The target is a muconolactone isomerase domain-containing protein from unclassified Chloroflexota: MQFLVLTKAGTTNLPPQVMLQLVRQTFEMVLEKREPRIKQAFSFAGERAGAFIIEAGSAEELSDIVSNLPFSGVVDVSIHALTTTEQALKTIKNAEQRVAQMAPAMGR

The starting binder is an antibody Fv: VH: QVQLQQSDAELVKPGASVKISCKASGYSFNFKEIHWAKQKPEQGLEWIGYINTNFNFTKYNEKFKGKATLTADKSSSTAYMQLNSLTSEDSAVYFCKRWPFGHWGQGTTLTVSS VL: DIQMTQSPASLSVSVGETVTITCRASENLYELVAWYQQKQGKSPQLLVYANSYLADGVPSRFSGSGSGTQYSLKINSLQSEDFGSYYCQHHFKARLTFGGGTRLEIK

This is the structural model for those sequences.
């Protein structure tokens, strides 16, 4: 299962040089592939934010991966479970069918 | 300013349970790891486990599985540790702290006495 | 899990001496190591973070150093207020571990 993990600069009282060290260590961990379950990583151009595509089999596994990032305690994190566009289309088609079956009750 | 405020000292009987609180202020509680540690008199620090407040994910030192249960309430920015089936071996000071370093609660003294 | 082995376990020294406490890890910590001082009856207080950075208000007689799997806390010209217990802690992974502690006592 794939997850989109968004990170952004949070409110923190760390000295700037320590924040930079934690960010550098996080980037090095990703580039050195020390956590292969992180499949892609991006920095937002012009923003103090980033994104990770992470493959994990459970919320527990995902939390372990994210918590092992050197900057995990000093950035704000949001997490989004992903489906494919094919699965999303199937879900929408099923919903369309259910609404069409209700149309007489809704006054078509 | 970040602050961790723990609940007051507890005096309890063997076999009882206790729930120690750790209230966080001065930062976002989302995706903050709260760690717990035990310290018996004149002894070192022993890691119990942590809770990640974004997911309610917990990890425990194997030694404390079944003894400790970690929870959190995002609406009150409070983490909790419940200790079950208390014995005199559980008498200690218990601390909460934030990842990665620095901020510690003041400690909660637990005395288990008949 | 990362194991942290701290030495010595205790040390009896006089005011004015120089003390070195070591912490050895079971794997590379990438210099993400903190050191704490704990007075009896108090919570631990941060001295050093990220191997070599002093926390606010910590005297310059304290210093941290090391790399890889071996790290040290050094106290130059020991003062009477420096007696107490000292702990190392890695902040590399969320599975937090501490060194076993060093009790620093007056000779």
């Amino acid at each position: 299962m794939q997850f989109l993990v968004l990170t952004k600069a949070g409110t923190t009282n760390l000295p700037p040089q320590v924040m930079l060290q934690l960010v550098r260590q996080t980037f090095e961990m990703v580039l050195e592939k020390r956590e292969p379950r992180i499949k892609q990583a991006f920095s937002f151009a012009g923003e103090r934010a980033g994104a990770f595509i992470i493959e994990a089999g459970s919320a527990e596994e995902l939390s372990d991966i994210v918590s092992n990032l050197p900057f995990s305690g000093v950035v704000d994190v949001s997490i989004h479970a992903l489906t494919t566009t094919e699965q999303a289309l199937k879900t929408i088609k099923n919903a369309e069918q259910r609404v069409a079956q209700m149309a007489p009750a809704m006054g078509r | 300013q970040v602050q961790l405020q723990q609940s007051d000292a507890e005096l309890v009987k063997p076999g009882a349970s206790v729930k120690i609180s750790c209230k966080a202020s001065g930062y976002s509680f989302n995706f903050k790891e709260i760690h717990w540690a035990k310290q018996k008199p004149e002894q070192g620090l022993e890691w119990i486990g942590y809770i990640n407040t974004n997911f309610n994910f917990t990890k425990y030192n194997e030694k404390f599985k079944g003894k400790a249960t970690l929870t959190a309430d995002k609406s009150s920015s409070t983490a909790y540790m419940q200790l079950n089936s208390l014995t005199s071996e559980d008498s200690a000071v218990y601390f909460c702290k934030r990842w990665p370093f620095g901020h510690w609660g003041q400690g909660t003294t637990l005395t288990v006495s008949s | 899990d990362i194991q942290m082995t701290q030495s010595p376990a205790s040390l009896s020294v006089s005011v004015g001496e120089t003390v070195t406490i070591t912490c050895r890890a079971s794997e590379n910590l990438y210099e993400l190591v903190a050191w704490y001082q704990q007075k009896q009856g108090k919570s631990p207080q941060l001295l050093v973070y990220a191997n070599s950075y002093l926390a606010d208000g910590v005297p310059s007689r304290f210093s941290g150093s090391g790399s890889g799997t071996q790290y040290s806390l050094k106290i130059n010209s020991l003062q009477s207020e420096d007696f107490g217990s000292y702990y190392c802690q890695h902040h590399f992974k969320a599975r937090l571990t501490f060194g076993g502690g060093t009790r620093l006592e007056i000779k």

The site spans a helix running through Q17 to Q25, another through E60 to N68, the loop after it and a strand from V75 to I79, along with loop residues around L14. Target residues carry no prefix, while H: and L: mark the binder's heavy and light chains, each numbered sequentially rather than by an antibody scheme. All structures and binding effects here are model predictions, and experiments might show something different.

## Round 1: H:F57

H:F57, in CDR-H2, rests against S63. How would F to Y at position 57 change the interaction with the target? It likely wouldn't change its predicted strength. Tyrosine also reaches E60 and D64, but the wider footprint brings no evident gain, and the starting design remains the current lead.

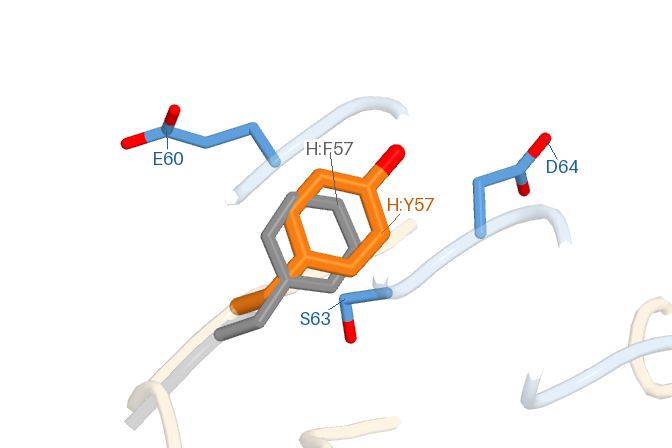
H:F57Y beside E60, S63 and D64, with the old side chain gray, the new one orange and target residues blue. These views use one predicted model apiece and draw its polar contacts as dashes; a bond that most other predictions lack is treated as absent in the text.

## Round 2: L:L32

L:L32, in CDR-L1, grazes L22 and Q25. How does L to K at position 32 rate as a modification? Very harmful, the prediction says, and it is dropped. The model cannot place this variant with confidence. A plausible cause is that a charge is costly to bury beside the greasy L22.

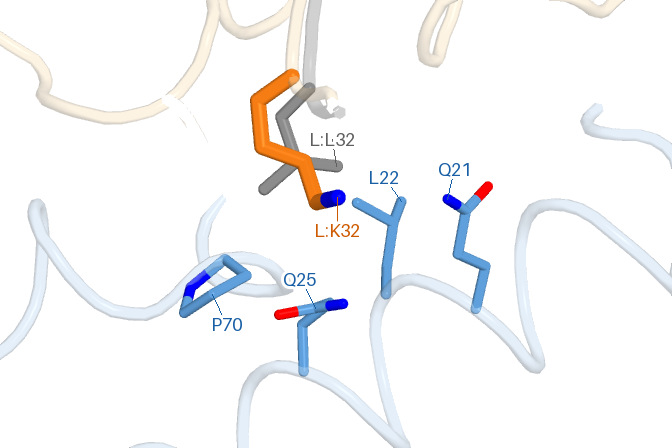
L:L32K near Q21, L22, Q25 and P70, with the variant laid onto the earlier pose.

## Round 3: H:N54

H:N54, in CDR-H2, brushes V77. Does N to Q at position 54 compromise recognition of the target? No, predicted recognition is essentially unaffected, and the lead stands. The longer amide extends to S78 and I79, probably too lightly to matter.

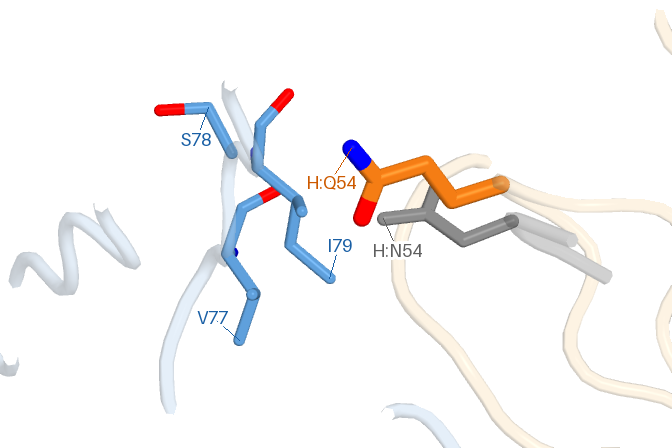
H:N54Q alongside V77, S78 and I79.

## Round 4: L:Y53

L:Y53, in CDR-L2, leans on Q17. What would Y to F at position 53 do to the interaction? Little, by prediction, so it is not kept. Phenylalanine holds on to Q17 and adds V18, which suggests the hydroxyl is dispensable.

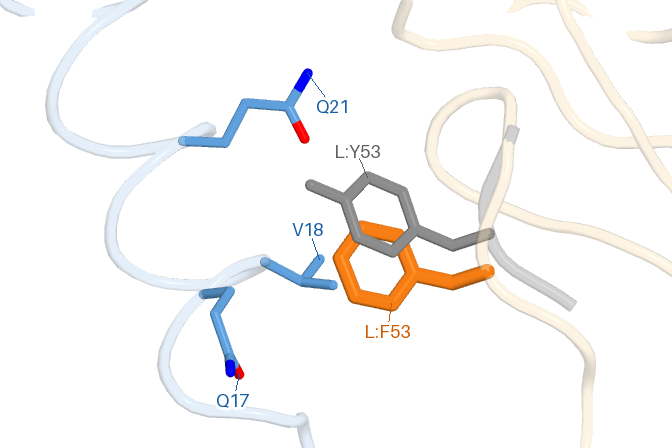
L:Y53F with Q17, V18 and Q21.

## Round 5: L:E31, L:Y53 and L:H91

L:E31 has no lasting target contact, L:Y53 meets Q17, and L:H91 skims L22. How do E to L at position 31, Y to N at position 53 and H to F at position 91 rate together? Most likely neutral for predicted binding, leaving the lead unchanged.

The binder shifts. L:L31 settles against P15 and V18, L:N53 hydrogen-bonds to N13, including its backbone, and L:F91 grazes T12 and G73. Gains and losses may cancel, but their shares cannot be separated.

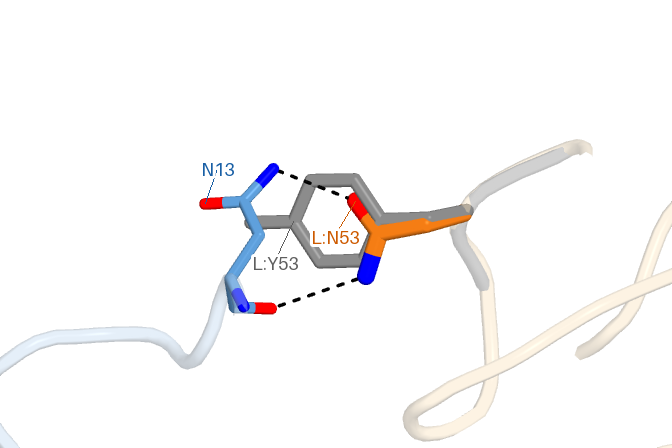
L:Y53N beside N13, with the old binder laid onto the new pose.

## Round 6: H:E33

H:E33, in CDR-H1, only brushes S67 and S72. Does E to V at position 33 compromise recognition? No, it is predicted to stay level, and the lead stays too. Valine makes no steady contact. Elsewhere, H:N52 gains a hydrogen bond to S67 while L:Y53 lets go of Q17. Simply removing the acid appears to achieve little.

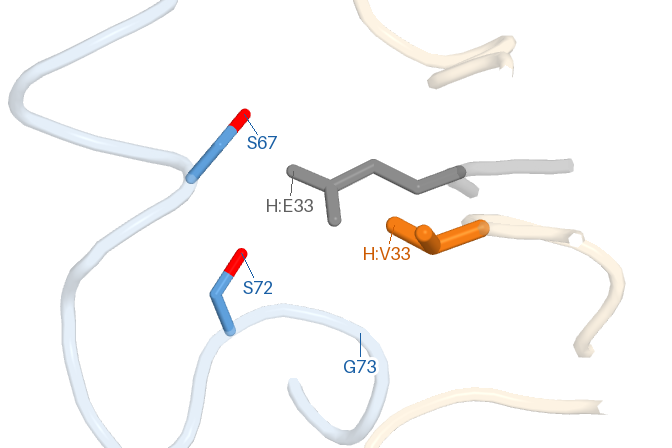
H:E33V near S67, S72 and G73.

## Round 7: L:Y49

The framework residue L:Y49 lies against P15 and V18. How would Y to F at position 49 change the interaction? It likely wouldn't move predicted binding, and it is left behind. The pose shifts and L:Y30 gains a backbone hydrogen bond with Q25, but phenylalanine keeps both nonpolar partners. The ring seems sufficient.

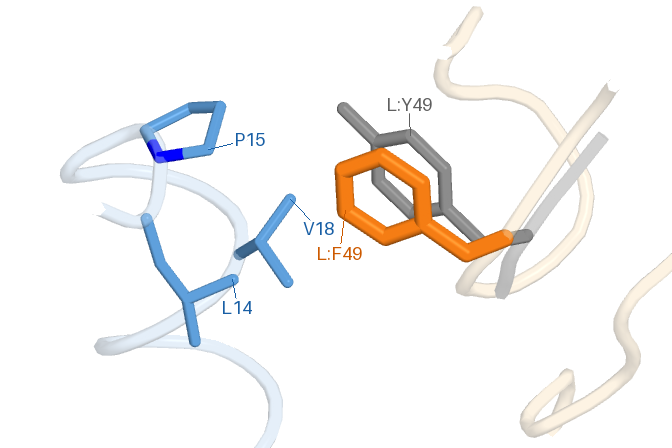
L:Y49F with L14, P15 and V18.

## Round 8: L:Y30

L:Y30, in CDR-L1, rests on Q25 and hydrogen-bonds to R34. Where does Y to F at position 30 rank? About even with the lead in predicted binding, so it is not adopted. In a shifted pose, phenylalanine lies against R34 and forms a backbone hydrogen bond with Q25, while L:L32 moves closer to Q25. These may offset the lost hydroxyl bond.

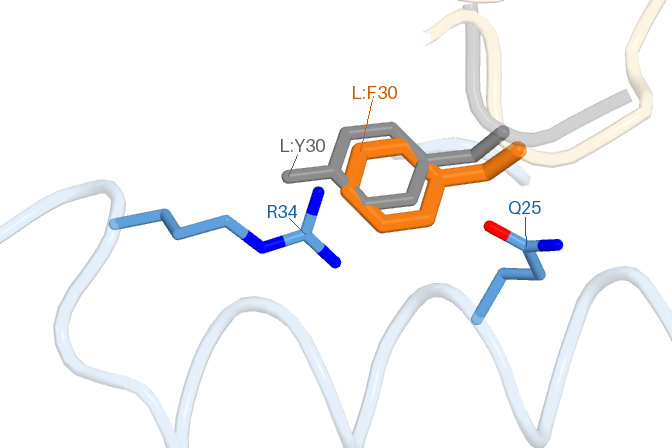
L:Y30F next to Q25 and R34.

## Round 9: H:F31, H:F55 and L:L32

H:F31 has no steady partner, H:F55 covers S63 and I79, and L:L32 grazes L22 and Q25. Is recognition compromised by F to I at position 31, F to W at position 55 and L to Y at position 32? Yes, predicted recognition suffers, and the set is discarded. No reliable binding arrangement emerges. Either larger ring could crowd the interface, though no single substitution can be blamed.

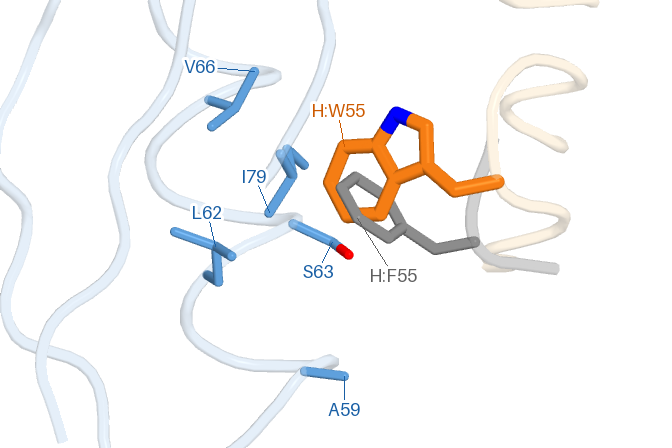
H:F55W amid A59, L62, S63, V66 and I79.

## Round 10: L:A94

L:A94, in CDR-L3, just reaches S67. How would A to I at position 94 alter the interaction? Predicted strength would hardly change, and the lead holds.

Isoleucine presses on S67 and makes a backbone hydrogen bond with N68. As the binder shifts, H:F31 meets I79, H:Y50 hydrogen-bonds to D64 and H:K59 touches E60. The contacts don't explain why this yields no gain.

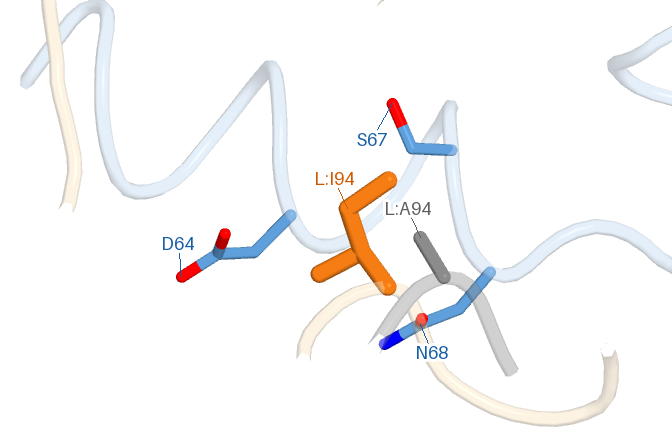
L:A94I with D64, S67 and N68.

## Round 11: L:Y30

L:Y30 still contacts Q25 and R34. How does Y to D at position 30 rate? Neutral, most likely, in the prediction, and it is not retained. The pose shifts, giving a backbone hydrogen bond with Q25 and bringing H:F31 onto I79, but the aspartate sits near the like-charged E28. This position appears fairly forgiving.

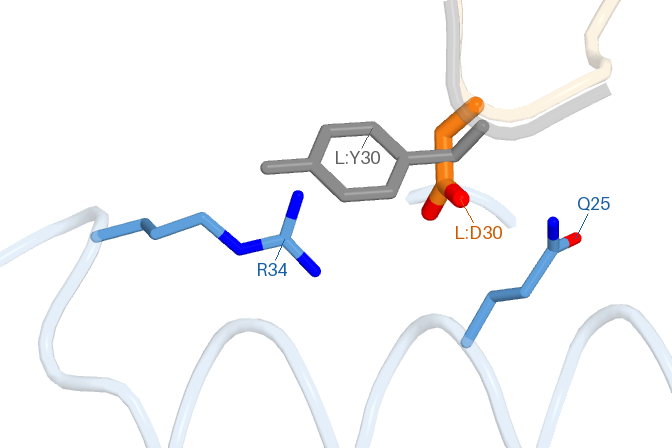
L:Y30D near Q25 and R34.

## Round 12: H:E33, H:N54 and H:F57

H:E33 brushes S67 and S72, H:N54 skims V77, and H:F57 rests on S63. Do E to F at position 33, N to Q at position 54 and F to Y at position 57 compromise recognition? No, predicted recognition improves, and this becomes the current lead.

H:F33 lies across S67, S72 and G73, small residues that leave room for a ring. H:Y57 spans E60, S63 and D64, hydrogen-bonding to the last, while H:Q54 grazes V75 and V77. H:N52 also bonds to S67, and H:F55 reaches V66. Since the other two substitutions are neutral alone, H:F33 is a tempting explanation, but it is never tested separately and the combination may matter.

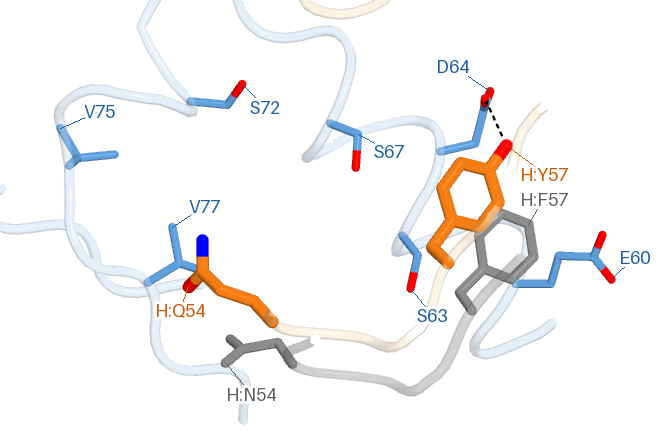
H:F57Y and H:N54Q with E60, S63, D64, S67, S72, V75 and V77.

## Round 13: H:S28, H:R98 and L:Y30

H:S28 and H:R98 lightly touch T11 and T12, respectively. L:Y30 now lies along Q21 and Q25, with a backbone hydrogen bond to Q21 and another bond to R34. How would S to D at position 28, R to Y at position 98 and Y to L at position 30 change the interaction? They are predicted to weaken it, and none is kept.

Neither new heavy-chain residue holds a contact, L:L30 engages only Q25, and L:F92 loses P70. The thinner interface may explain the decline, without singling out a culprit.

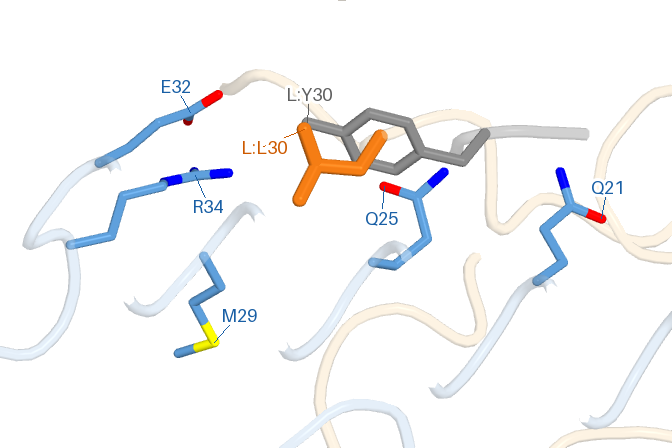
L:Y30L among Q21, Q25, M29, E32 and R34.

## Round 14: H:P100, L:L32 and L:F92

In the current lead, H:P100 sits against L14, L:L32 against Q21 and L22, and L:F92 against Q25 and P70. How do P to V at position 100, L to V at position 32 and F to L at position 92 rate? Very harmful to predicted binding, so the lead is unchanged. The model finds no convincing placement. Shrinking two light-chain side chains may leave gaps, and replacing proline may loosen CDR-H3.

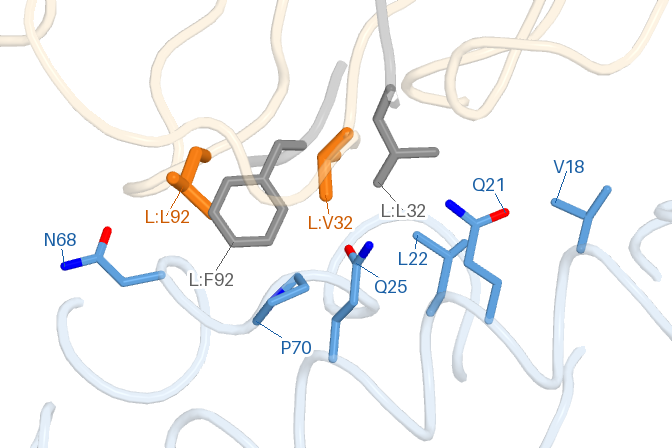
L:L32V and L:F92L with V18, Q21, L22, Q25, N68 and P70.

## Round 15: H:Y57

H:Y57 contacts E60 and S63 and hydrogen-bonds to D64. Does Y to L at position 57 compromise recognition? No, the prediction is about the same, and tyrosine stays. Leucine retains only S63, suggesting, as in round 1, that the extra reach matters little.

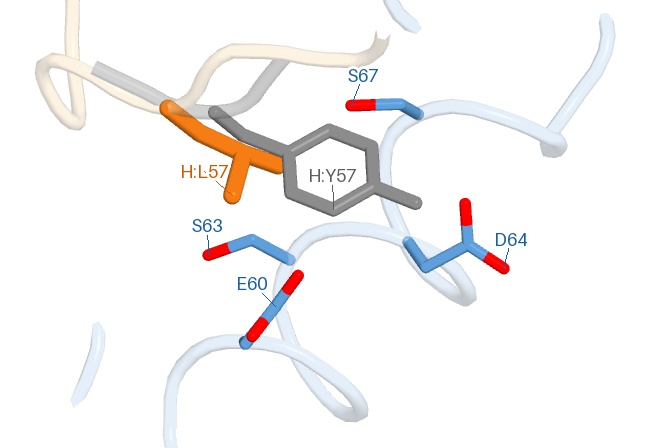
H:Y57L beside E60, S63, D64 and S67.

## Round 16: H:P100

H:P100, in CDR-H3, rests on L14. How would P to Y at position 100 change the interaction? It is predicted to strengthen it, and the variant takes over as the current lead.

Tyrosine keeps L14, adds L22, G73 and V74, and hydrogen-bonds to the backbone of P70 and G73. It seems well matched to a nonpolar recess with exposed backbone, offering both a ring and a polar tip. Nearby, H:W99 gains S72, and H:Q54 bonds to the V75 backbone as H:K32 trades its own bond there for packing.

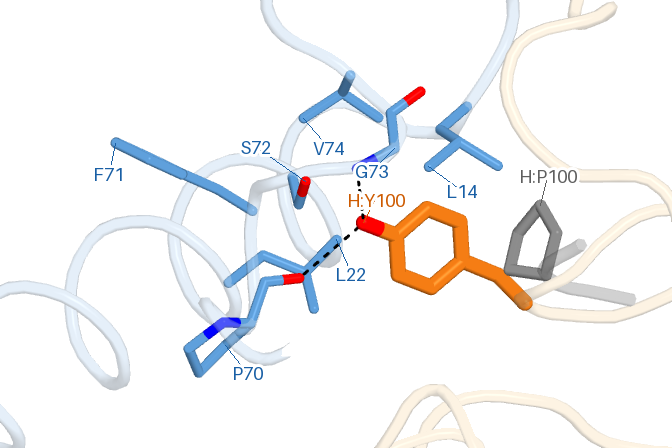
H:P100Y with L14, L22 and the loop from P70 to V74.

## Round 17: H:S28, H:N30 and H:Y100

H:S28 grazes N13, H:N30 grazes T11, and H:Y100 sits between L14, L22 and the P70 to V74 loop. What is the verdict on S to T at position 28, N to T at position 30 and Y to L at position 100? Predicted binding falls sharply, and all are dropped.

Neither threonine has a steady contact, and H:L100 merely skims P70. H:W99 gains V74, but H:K32 loses G73 and V75, and H:F55 loses S63. Given round 16, removing tyrosine is the likeliest cause, although the threonines may contribute.

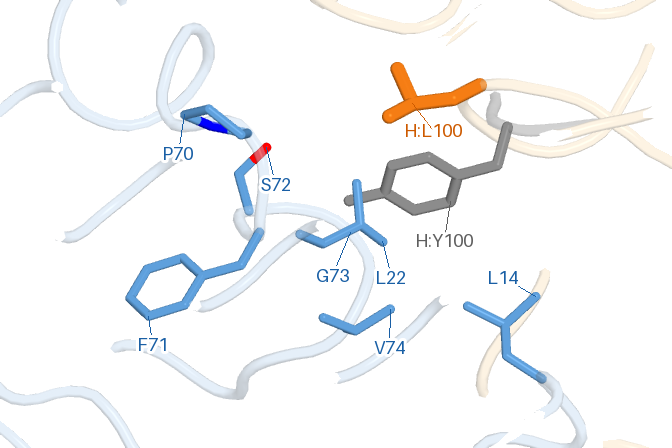
H:Y100L with L14, L22 and the loop from P70 to V74.

## Round 18: H:F55

H:F55, in CDR-H2, contacts S63, V66, V77 and I79. Does F to L at position 55 compromise recognition? No, recognition is predicted to improve, and the substitution joins the lead. Leucine keeps S63, V66 and I79 but gives up V77. The contacts alone don't explain the gain; a smaller side chain may fit more easily between helix and strand.

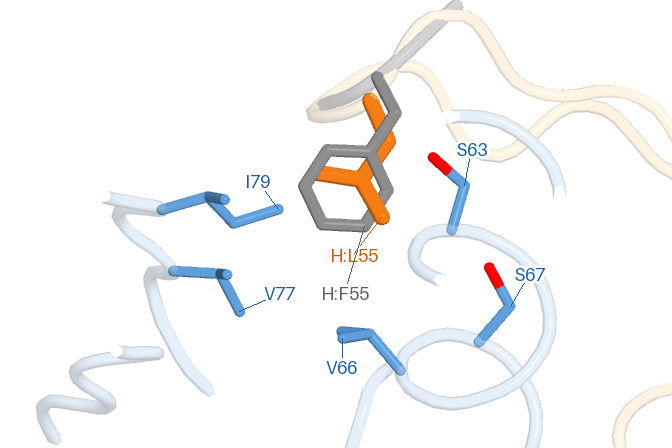
H:F55L among S63, V66, S67, V77 and I79.

## What this target wants

The best design overall is the one from round 18: VH: QVQLQQSDAELVKPGASVKISCKASGYSFNFKFIHWAKQKPEQGLEWIGYINTQLNYTKYNEKFKGKATLTADKSSSTAYMQLNSLTSEDSAVYFCKRWYFGHWGQGTTLTVSS VL: DIQMTQSPASLSVSVGETVTITCRASENLYELVAWYQQKQGKSPQLLVYANSYLADGVPSRFSGSGSGTQYSLKINSLQSEDFGSYYCQHHFKARLTFGGGTRLEIK

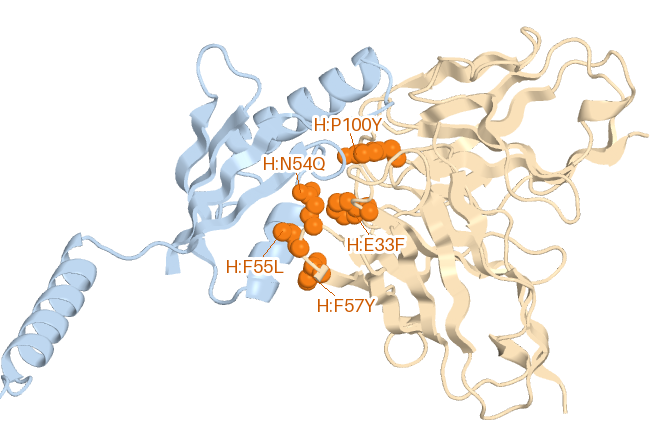
The final complex, with the target pale blue, the binder pale orange and side chains that differ from the start as orange spheres.

It carries H:F33, H:Q54, H:L55, H:Y57 and H:Y100 with the original light chain. Its interface is modelled confidently, and its predicted binding is far better than the starting design's.

The predictions favor a tyrosine at H:100, bridging L14 and L22 to the backbone of the P70 to V74 loop, flanked by the rings of H:W99 and H:F101. They favor a compact hydrophobic side chain at H:55, against V66 and I79. A ring at H:33 over S67, S72 and G73 also looks useful, though the evidence comes from a combination. In the final model, salt bridges from H:K32 to D76 and H:K59 to D64 support this core, as do hydrogen bonds from H:N52 to S67 and H:Q54 to the strand's backbone.

H:57, L:30, L:49 and L:53 tolerate the single substitutions tried, and extra contacts there do not reliably help. The predictions argue for keeping leucine at L:32, since every variant replacing it fares worse, lysine even on its own. With less certainty, they also argue against enlarging H:55 or shrinking H:Y100 and L:F92.